# Changes to a minibinder against 6-carboxy-5,6,7,8-tetrahydropterin synthase

The target is 6-carboxy-5,6,7,8-tetrahydropterin synthase from the Bacteroidota/Chlorobiota group.

Target sequence: MIFITRREHFSCSHKLENPDLNLNENKEIFGKCNNFHGHNYYLEVTLTGEVNPKSGYVMDLKKLKEIIHSEILNKIDHQYLNELEMFKGIIPTTENMAMVFWKILKEKIKGDGNPVKLFSIKLYETEKNYVEFRGE

Starting binder sequence: GRRLRLLAERARARVREIAAELGVEVDADAIDLDGLDEGDVSAQLSPDPPTVFLSASRERRDGRPLVRFVLHVAVGDRVVRRSFELEDPDESQ

Structure prediction before any mutation:
């Protein structure tokens, strides 16, 4: 079983807040993250699939880069996440970001006549802290 | 390095100008561009509660190497963004 991974980086700002809760409840849940702040993120997108015998690829990693940039990075890099349509009604925690990215990318990942699927999203909030989402 | 320190010095000057225009207080000395050659960098430029965040990335425009900076300023429940670009000296790396 072959796994291929593309790693990207981006920076954005956000505020973690549940609008259904009062000020004190939000401060208790989110602490300092209830204030405006930003992160340098690393995003790893992992695919699995069968090698296409004509090309020798599961998927061309340059094509995977282009999909990640057009669908995710070009829209979020240097942005304030809370104002973006993709996060409307969604608290932009690292966990929720990973799930949103999964939904977006799952629809775009296709082989060139060979089976290819999205295997995992890893989203690093710091060099040491990450969330991994493998779908349902 | 010397290149990144010079870029940071110029960025501090521009951030101070923008902060003055917006009427906000910033800690421009918190700007540190170490790591810029490896990826985007960022800095929190305000005391608690944090209201000012700077992000920086390397870019090219018409073959010219540049660094694009985006200053994010929280004003009430909105975020105001201001961007500027600096030439990237000694791009030869």
């Amino acid at each position: 079983m072959i796994f291929i991974t593309r790693r990207e980086h981006f920076s954005c700002s956000h505020k973690l807040e549940n609008p259904d809760l009062n000020l004190n409840e939000n401060k208790e849940i989110f602490g300092k993250c209830n204030n405006f702040h930003g992160h340098n993120y690393y995003l790893e997108v992992t695919l699995t699939g069968e090698v296409n015998p004509k090309s020798g690829y599961v998927m061309d990693l340059k094509k995977l880069k282009e999909i990640i940039h057009s669908e995710i990075l070009n829209k979020i890099d240097h942005q304030y996440l809370n104002e973006l349509e993709m996060f409307k009604g969604i608290i932009p925690t690292t966990e929720n970001m990973a799930m949103v990215f999964w939904k977006i990318l799952k629809e775009k990942i296709k082989g060139d006549g060979n089976p290819v699927k999205l295997f995992s999203i890893k989203l690093y909030e710091t060099e040491k802290n990450y969330v991994e989402f493998r779908g349902e | 390095g010397r290149r990144l320190r010079l870029l940071a010095e110029r960025a501090r000057a521009r951030v101070r100008e923008i902060a003055a225009e917006l009427g906000v207080e910033v800690d421009a000395d918190a700007i540190d561009l170490d790591g810029l050659d490896e990826g985007d960098v960022s800095a929190q430029l305000s005391p608690d509660p944090p209201t000012v965040f700077l992000s920086a990335s390397r870019e090219r425009r018409d073959g010219r190497p540049l660094v694009r900076f985006v200053l994010h300023v929280a004003v009430g429940d909105r975020v105001v963004r201001r961007s500027f670009e600096l030439e990237d000296p000694d791009e030869s790396q």

All structures and binding outcomes here are computed predictions, not measurements.

## Step 1: p.Asp40Leu

With leucine at loop position 40, the binder is predicted to bind better. Asp40 makes a backbone hydrogen bond to target His9 but sits near the like-charged target Asp77. Leu40 instead packs against target Asn40, and binder Arg81 gains packing with target Gln79. Relief of charge repulsion plausibly outweighs the lost bond. This variant becomes the working design.

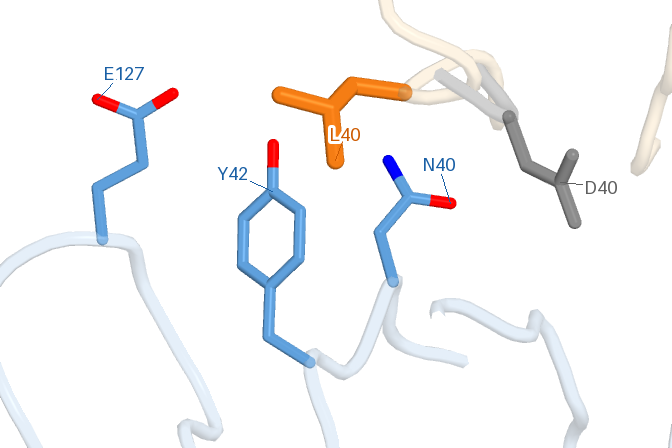
p.Asp40Leu near target Asn40, Tyr42 and Glu127, with the old side chain gray, the new one orange and target residues blue. Only one of the repeated predictions is pictured each time, with dashes for its possible hydrogen bonds; the discussion ignores those that don't recur across predictions.

## Step 2: p.Ser42Asp/p.Ser55Leu/p.Val70Ile

This combination is predicted to bind far worse. In the working design, loop residue Ser42 hydrogen-bonds to target Asn40, while strand residues Ser55 and Val70 meet target His78 through a hydrogen bond and packing, respectively. The variant has no reliable placement on the target. Leucine cannot supply the serine's hydroxyl, but no single change can be blamed.

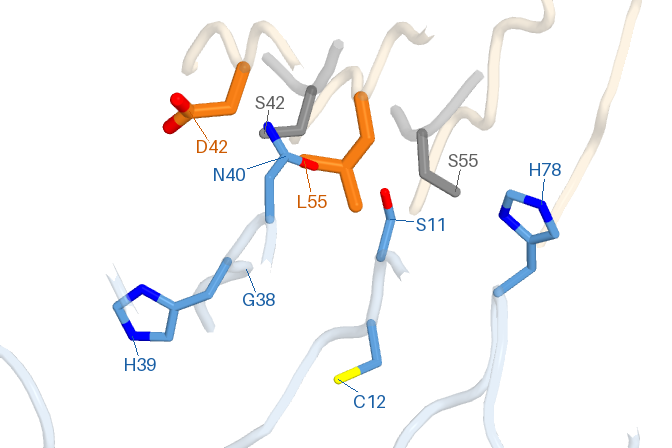
p.Ser55Leu and p.Ser42Asp with target Ser11, Asn40 and His78.

## Step 3: p.Val41Pro/p.Ser42Asn

Predicted binding is about the same with this pair. Val41 only grazes target Ser11 and Asn40, whereas Pro41 makes a backbone hydrogen bond to target Asn40. Asn42 loses the serine's bond to that residue, and binder Phe53 stops packing on target Ser13. Gain and loss may cancel. The working design is unchanged.

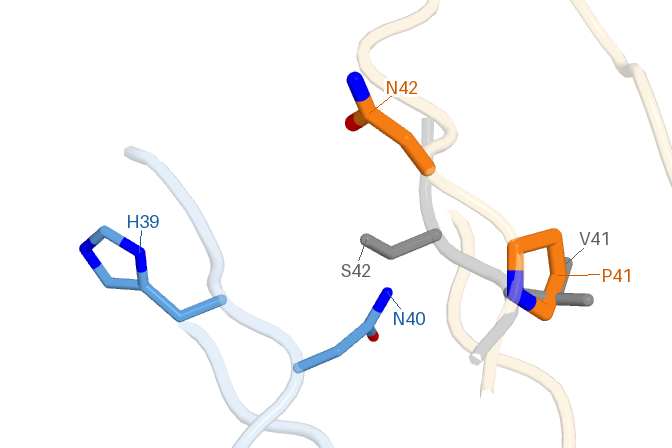
p.Ser42Asn and p.Val41Pro beside target His39 and Asn40.

## Step 4: p.Ser42Asn

On its own, Asn42 is predicted to bind far worse. It trades the bond to target Asn40 for packing on target Gly38 and His39 and a hydrogen bond to the His39 backbone. Binder His72 and Arg81 lose packing with target Ser13 and Gln79, respectively. The longer side chain may shift the binder, an effect that Pro41 appears to offset in step 3.

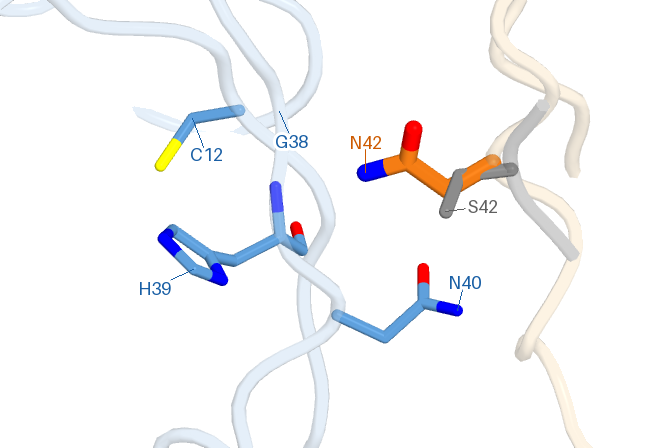
p.Ser42Asn with target Gly38, His39 and Asn40.

## Step 5: p.Thr51Ile/p.Ser55Ala

These changes give a variant predicted to bind far worse, with no dependable pose. Loop residue Thr51 lies at the fringe of target Phe36, and Ser55 hydrogen-bonds to target His78. Alanine removes that hydroxyl, a plausible cause, although Ile51 may also contribute.

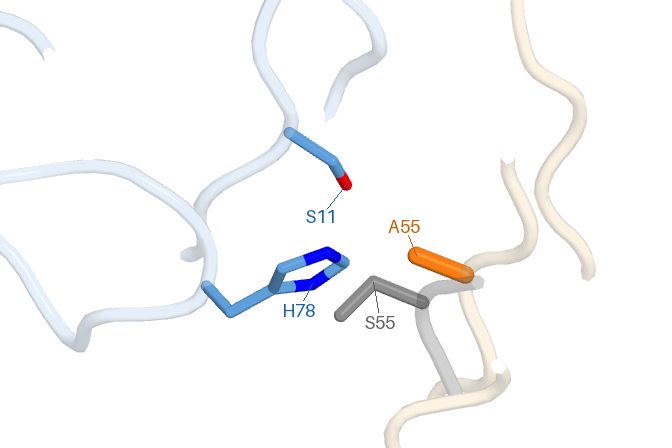
p.Ser55Ala near target Ser11 and His78.

## Step 6: p.Ser42Gly/p.Phe53Asn/p.His72Ser

The triple variant is predicted to bind far worse and cannot be positioned with confidence. On the first strand, Phe53 covers target Ser13, Phe36 and Gly38. On the second, His72 packs against target Ser13, Phe36, His78 and Gln79 and hydrogen-bonds to Ser13 and the His78 backbone. Shrinking both rings probably hollows out the interface, while Gly42 also gives up the hydroxyl that binds target Asn40.

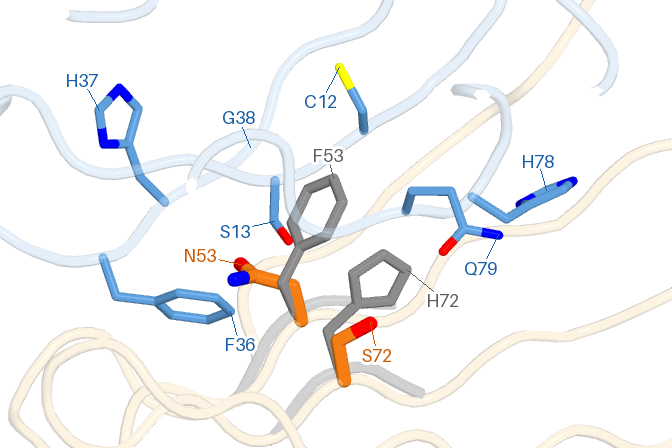
p.Phe53Asn and p.His72Ser, laid onto the earlier pose, with target Ser13, Phe36, Gly38 and His78.

## Step 7: p.Val41Ile

Isoleucine at position 41 is predicted to bind about as well as valine. Both loop residues merely brush target Ser11 and Asn40, so the extra carbon seems to find nothing to pack against. The change is not retained.

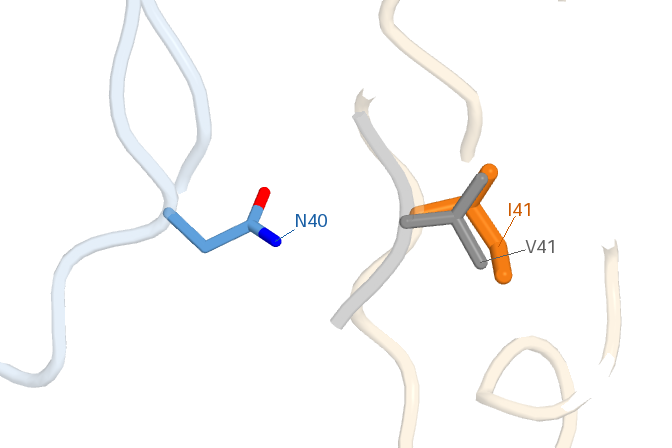
p.Val41Ile beside target Asn40.

## Step 8: p.Pro50Val/p.Phe53Leu/p.Val70Ile

Although all three replacements are nonpolar, the variant is predicted to bind far worse. Pro50 originally rests on target Asn35, Phe53 on the patch around target Phe36, and Val70 on target His78. No trustworthy pose remains. Losing the flat ring or the proline's loop constraint could matter, as could Ile70, shared with step 2.

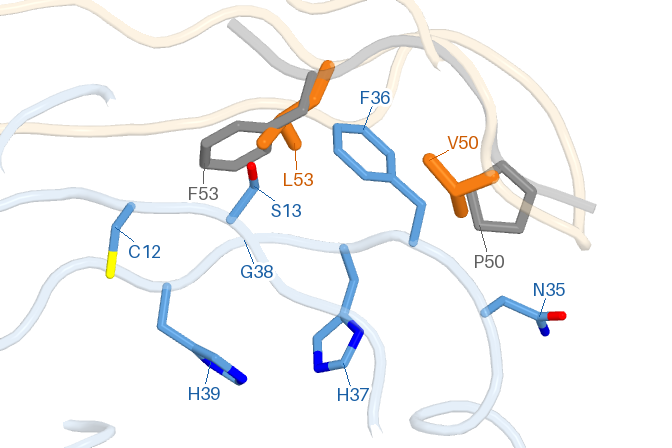
p.Phe53Leu and p.Pro50Val with target Ser13, Asn35, Phe36 and Gly38.

## Step 9: p.Gln44Arg/p.Arg68Lys/p.Ala74Val

Together, these changes are predicted to bind better. On the second strand, Lys68 packs against target His78, which Arg68 hardly reaches, and Val74 keeps alanine's contact with target Phe36 using a larger nonpolar group. In the loop, Gln44 skims target His37, while Arg44 has no stable partner. Binder Pro49 replaces Pro50 against target Asn35, and binder Phe53 gains target Cys12. Closer packing may explain the gain, though no change is isolated. All three enter the working design.

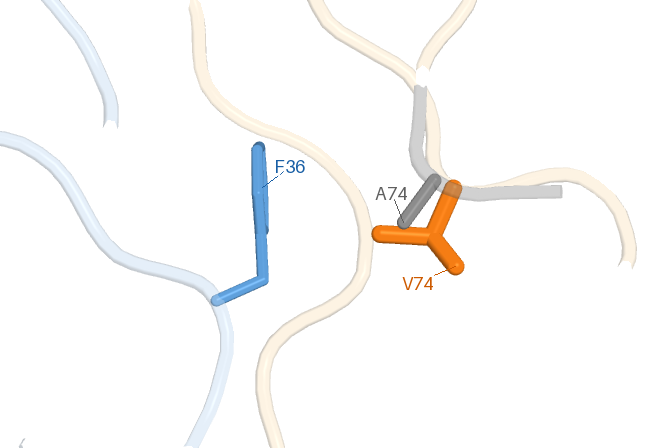
p.Ala74Val against target Phe36.

## Step 10: p.Pro50Gly/p.Val70Pro/p.His72Leu

This set is predicted to bind far worse, and its position on the target is uncertain. Pro50 is by now peripheral, but Val70 and His72 both pack on target His78. Proline tends to disrupt strands, and leucine cannot reproduce the histidine's hydrogen bonds to target Ser13 and the His78 backbone. Either could be responsible, and Gly50 may loosen the loop.

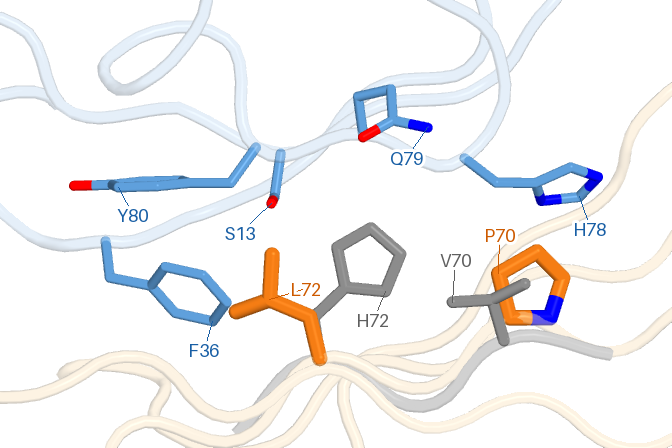
p.His72Leu and p.Val70Pro, laid onto the earlier pose, with target Ser13, Phe36, His78 and Gln79.

## Step 11: p.Leu40Met/p.Phe53Met

With two methionines, the binder is predicted to bind far worse. Leu40 now packs on target Tyr42 and Glu127, whereas Met40 lies against target Phe10, Ser11, Asp77 and His78. Met53 keeps target Phe36 and Gly38 but loses Cys12 and Ser13. A flexible chain may cover this patch less well than a ring, although the relocation at position 40 could also be costly.

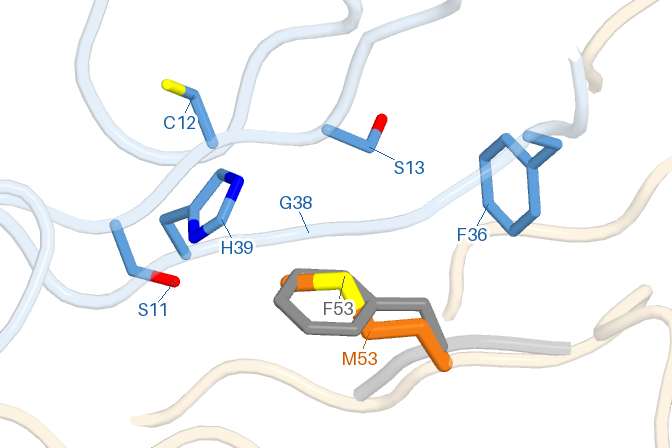
p.Phe53Met with target Cys12, Ser13, Phe36 and Gly38.

## Step 12: p.Thr51Asn

Asparagine at loop position 51 is predicted to bind worse. Like threonine, it makes only marginal contact with target Phe36, so the contacts do not explain the decline.

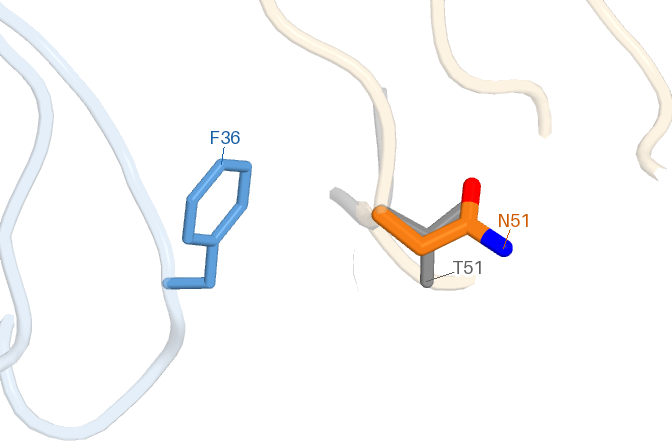
p.Thr51Asn near target Phe36.

## Step 13: p.Ser42Thr

The threonine variant is predicted to bind worse. Thr42 preserves the hydrogen bond to target Asn40 and adds packing there, but binder Pro49 loses target Asn35 and binder Phe53 loses target Cys12. The added methyl may nudge the binder away from these contacts.

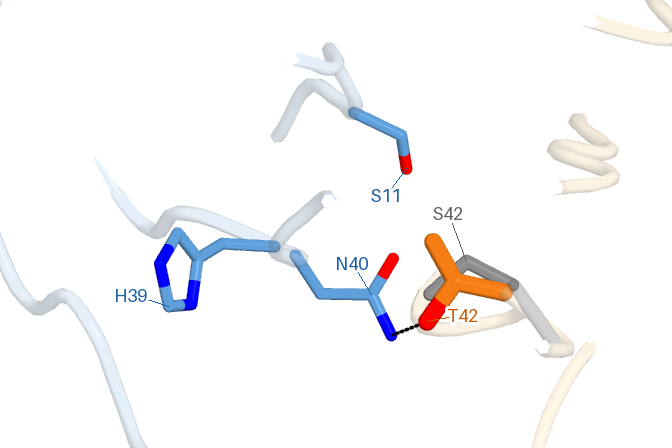
p.Ser42Thr with target Ser11, His39 and Asn40.

## Step 14: p.Gly35Phe/p.Thr51Asn

The binder carrying this pair is predicted to bind better. Neither Gly35 nor Phe35 contacts the target persistently, and Asn51, like Thr51, stays at the edge of target Phe36. Elsewhere, binder Asp48 forms a salt bridge with target Lys32, and binder Phe53 and Ser55 gain packing on target Ser11. Since Asn51 alone is unfavorable in step 12, Phe35 appears to make the difference, perhaps by reshaping its loop. Both changes join the working design.

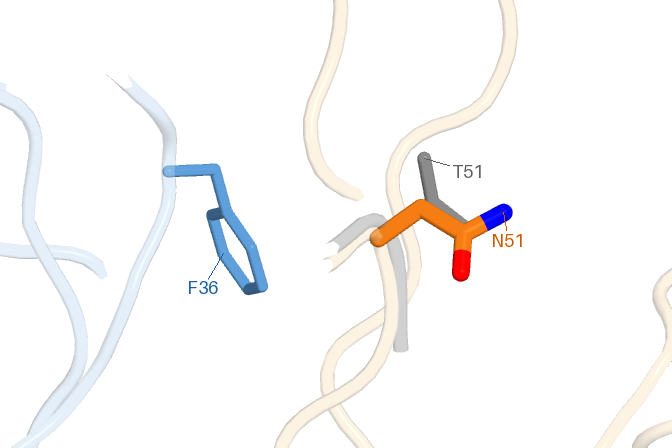
p.Thr51Asn beside target Phe36.

## Step 15: p.Ser55Thr/p.Lys68Met

These two strand changes are predicted to bind worse. Thr55 keeps the serine's contact with target Ser11 and hydrogen bond to target His78, and adds packing on His78, but Met68 largely loses the lysine's contact with that ring. Binder Glu59 approaches the like-charged target Asp77, Pro49 loses target Asn35, and Phe53 loses target Ser11 and Cys12. The interface seems to shift, though the changes cannot be separated.

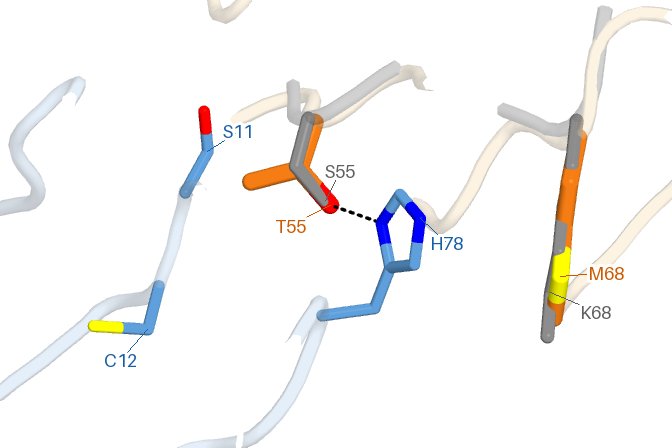
p.Ser55Thr and p.Lys68Met with target Ser11, Cys12 and His78.

## Step 16: p.Phe53Arg/p.Glu59Asn

Here the variant is predicted to bind far worse, with no credible pose. Phe53 spans target Ser11, Cys12, Phe36, Gly38 and His39, whereas Glu59, on the same strand, scarcely meets target His78. Burying a charged arginine in that largely neutral patch is the likelier cause, though it is not tested alone.

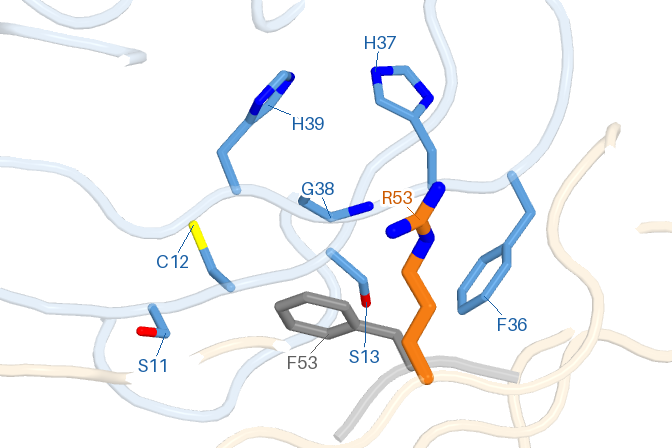
p.Phe53Arg, laid onto the earlier pose, with target Ser11, Cys12, Phe36, Gly38 and His39.

## Step 17: p.Asp48Tyr/p.Val74Phe/p.Arg81Thr

The resulting binder is predicted to bind far worse. Tyr48 loses the salt bridge to target Lys32. On the third strand, Thr81 loses the arginine's salt bridge to target Glu83 and its hydrogen bond and packing with target Gln79. Phe74 keeps target Phe36 and, along with binder His72, reaches target Tyr80, but binder Pro49 and Phe53 shed contacts. The added aromatic packing apparently cannot offset these losses.

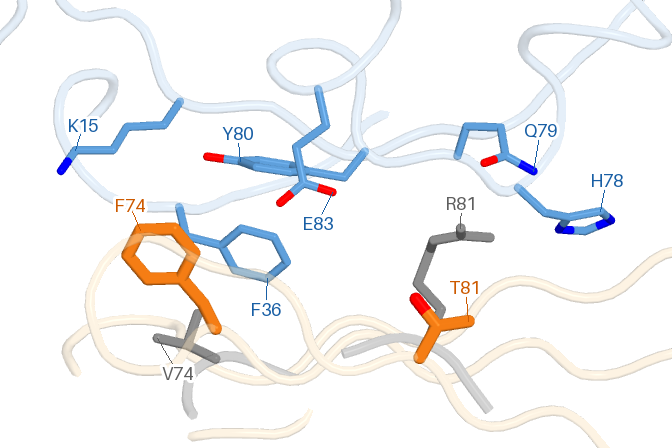
p.Arg81Thr and p.Val74Phe with target Phe36, Gln79, Tyr80 and Glu83.

## Step 18: p.Glu38Gln/p.Val70Ser/p.Val79Trp

With these changes, the binder is predicted to bind far worse and has no well-defined placement. Loop residue Glu38 makes a backbone hydrogen bond to target Tyr42, which glutamine could in principle keep. Ser70 removes nonpolar surface facing target His78, and Trp79 may crowd the third-strand site where valine packs on target Phe36 and Tyr80. Their separate effects are unresolved.

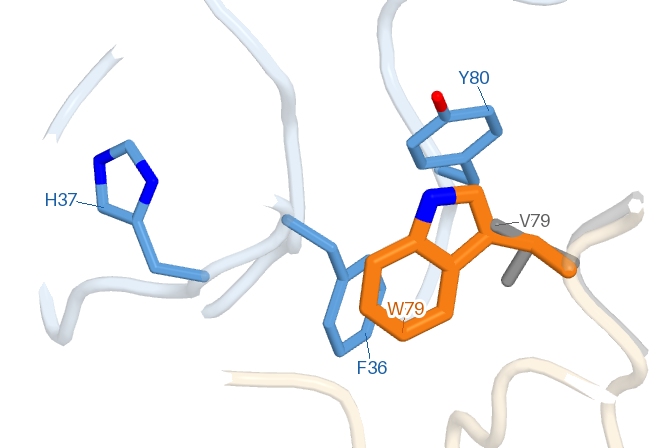
p.Val79Trp, laid onto the earlier pose, with target Phe36, His37 and Tyr80.

## Final design and target preferences

The best design comes from step 14 and carries p.Gly35Phe/p.Asp40Leu/p.Gln44Arg/p.Thr51Asn/p.Arg68Lys/p.Ala74Val. It is predicted to bind far better than the starting binder, with a confidently modelled interface.

Final binder sequence: GRRLRLLAERARARVREIAAELGVEVDADAIDLDFLDEGLVSARLSPDPPNVFLSASRERRDGRPLVKFVLHVVVGDRVVRRSFELEDPDESQ

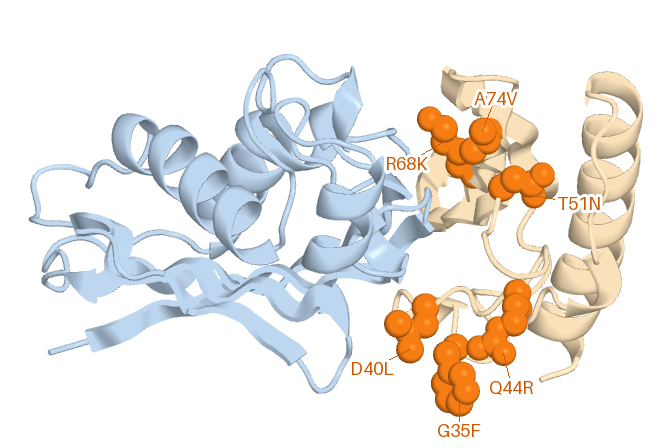
The final complex, with the target pale blue, the binder pale orange and side chains differing from the start as orange spheres.

The predictions favor a binder sheet that covers target Phe36 and His78. Binder Phe53 supplies an aromatic face, and His72 combines ring packing with hydrogen bonds. Around target His78, they favor small hydroxyls at binder positions 55 and 57, with Val70 and Lys68 for packing. Compact valines at binder positions 74 and 79 meet target Phe36. At the edges, binder Asp48 and Arg81 complement target Lys32 and Glu83. Most of these preferences rest on contacts and combined changes.

Single changes support leucine over aspartate at binder position 40, near the acidic target Asp77, and serine over threonine or asparagine at 42, although Pro41 makes asparagine tolerable. The predictions argue against replacing the central rings, altering Val70, removing the Ser55 hydroxyl or giving up the salt bridges. Binder loop positions 35 and 51 also matter despite little direct contact, and are best judged together.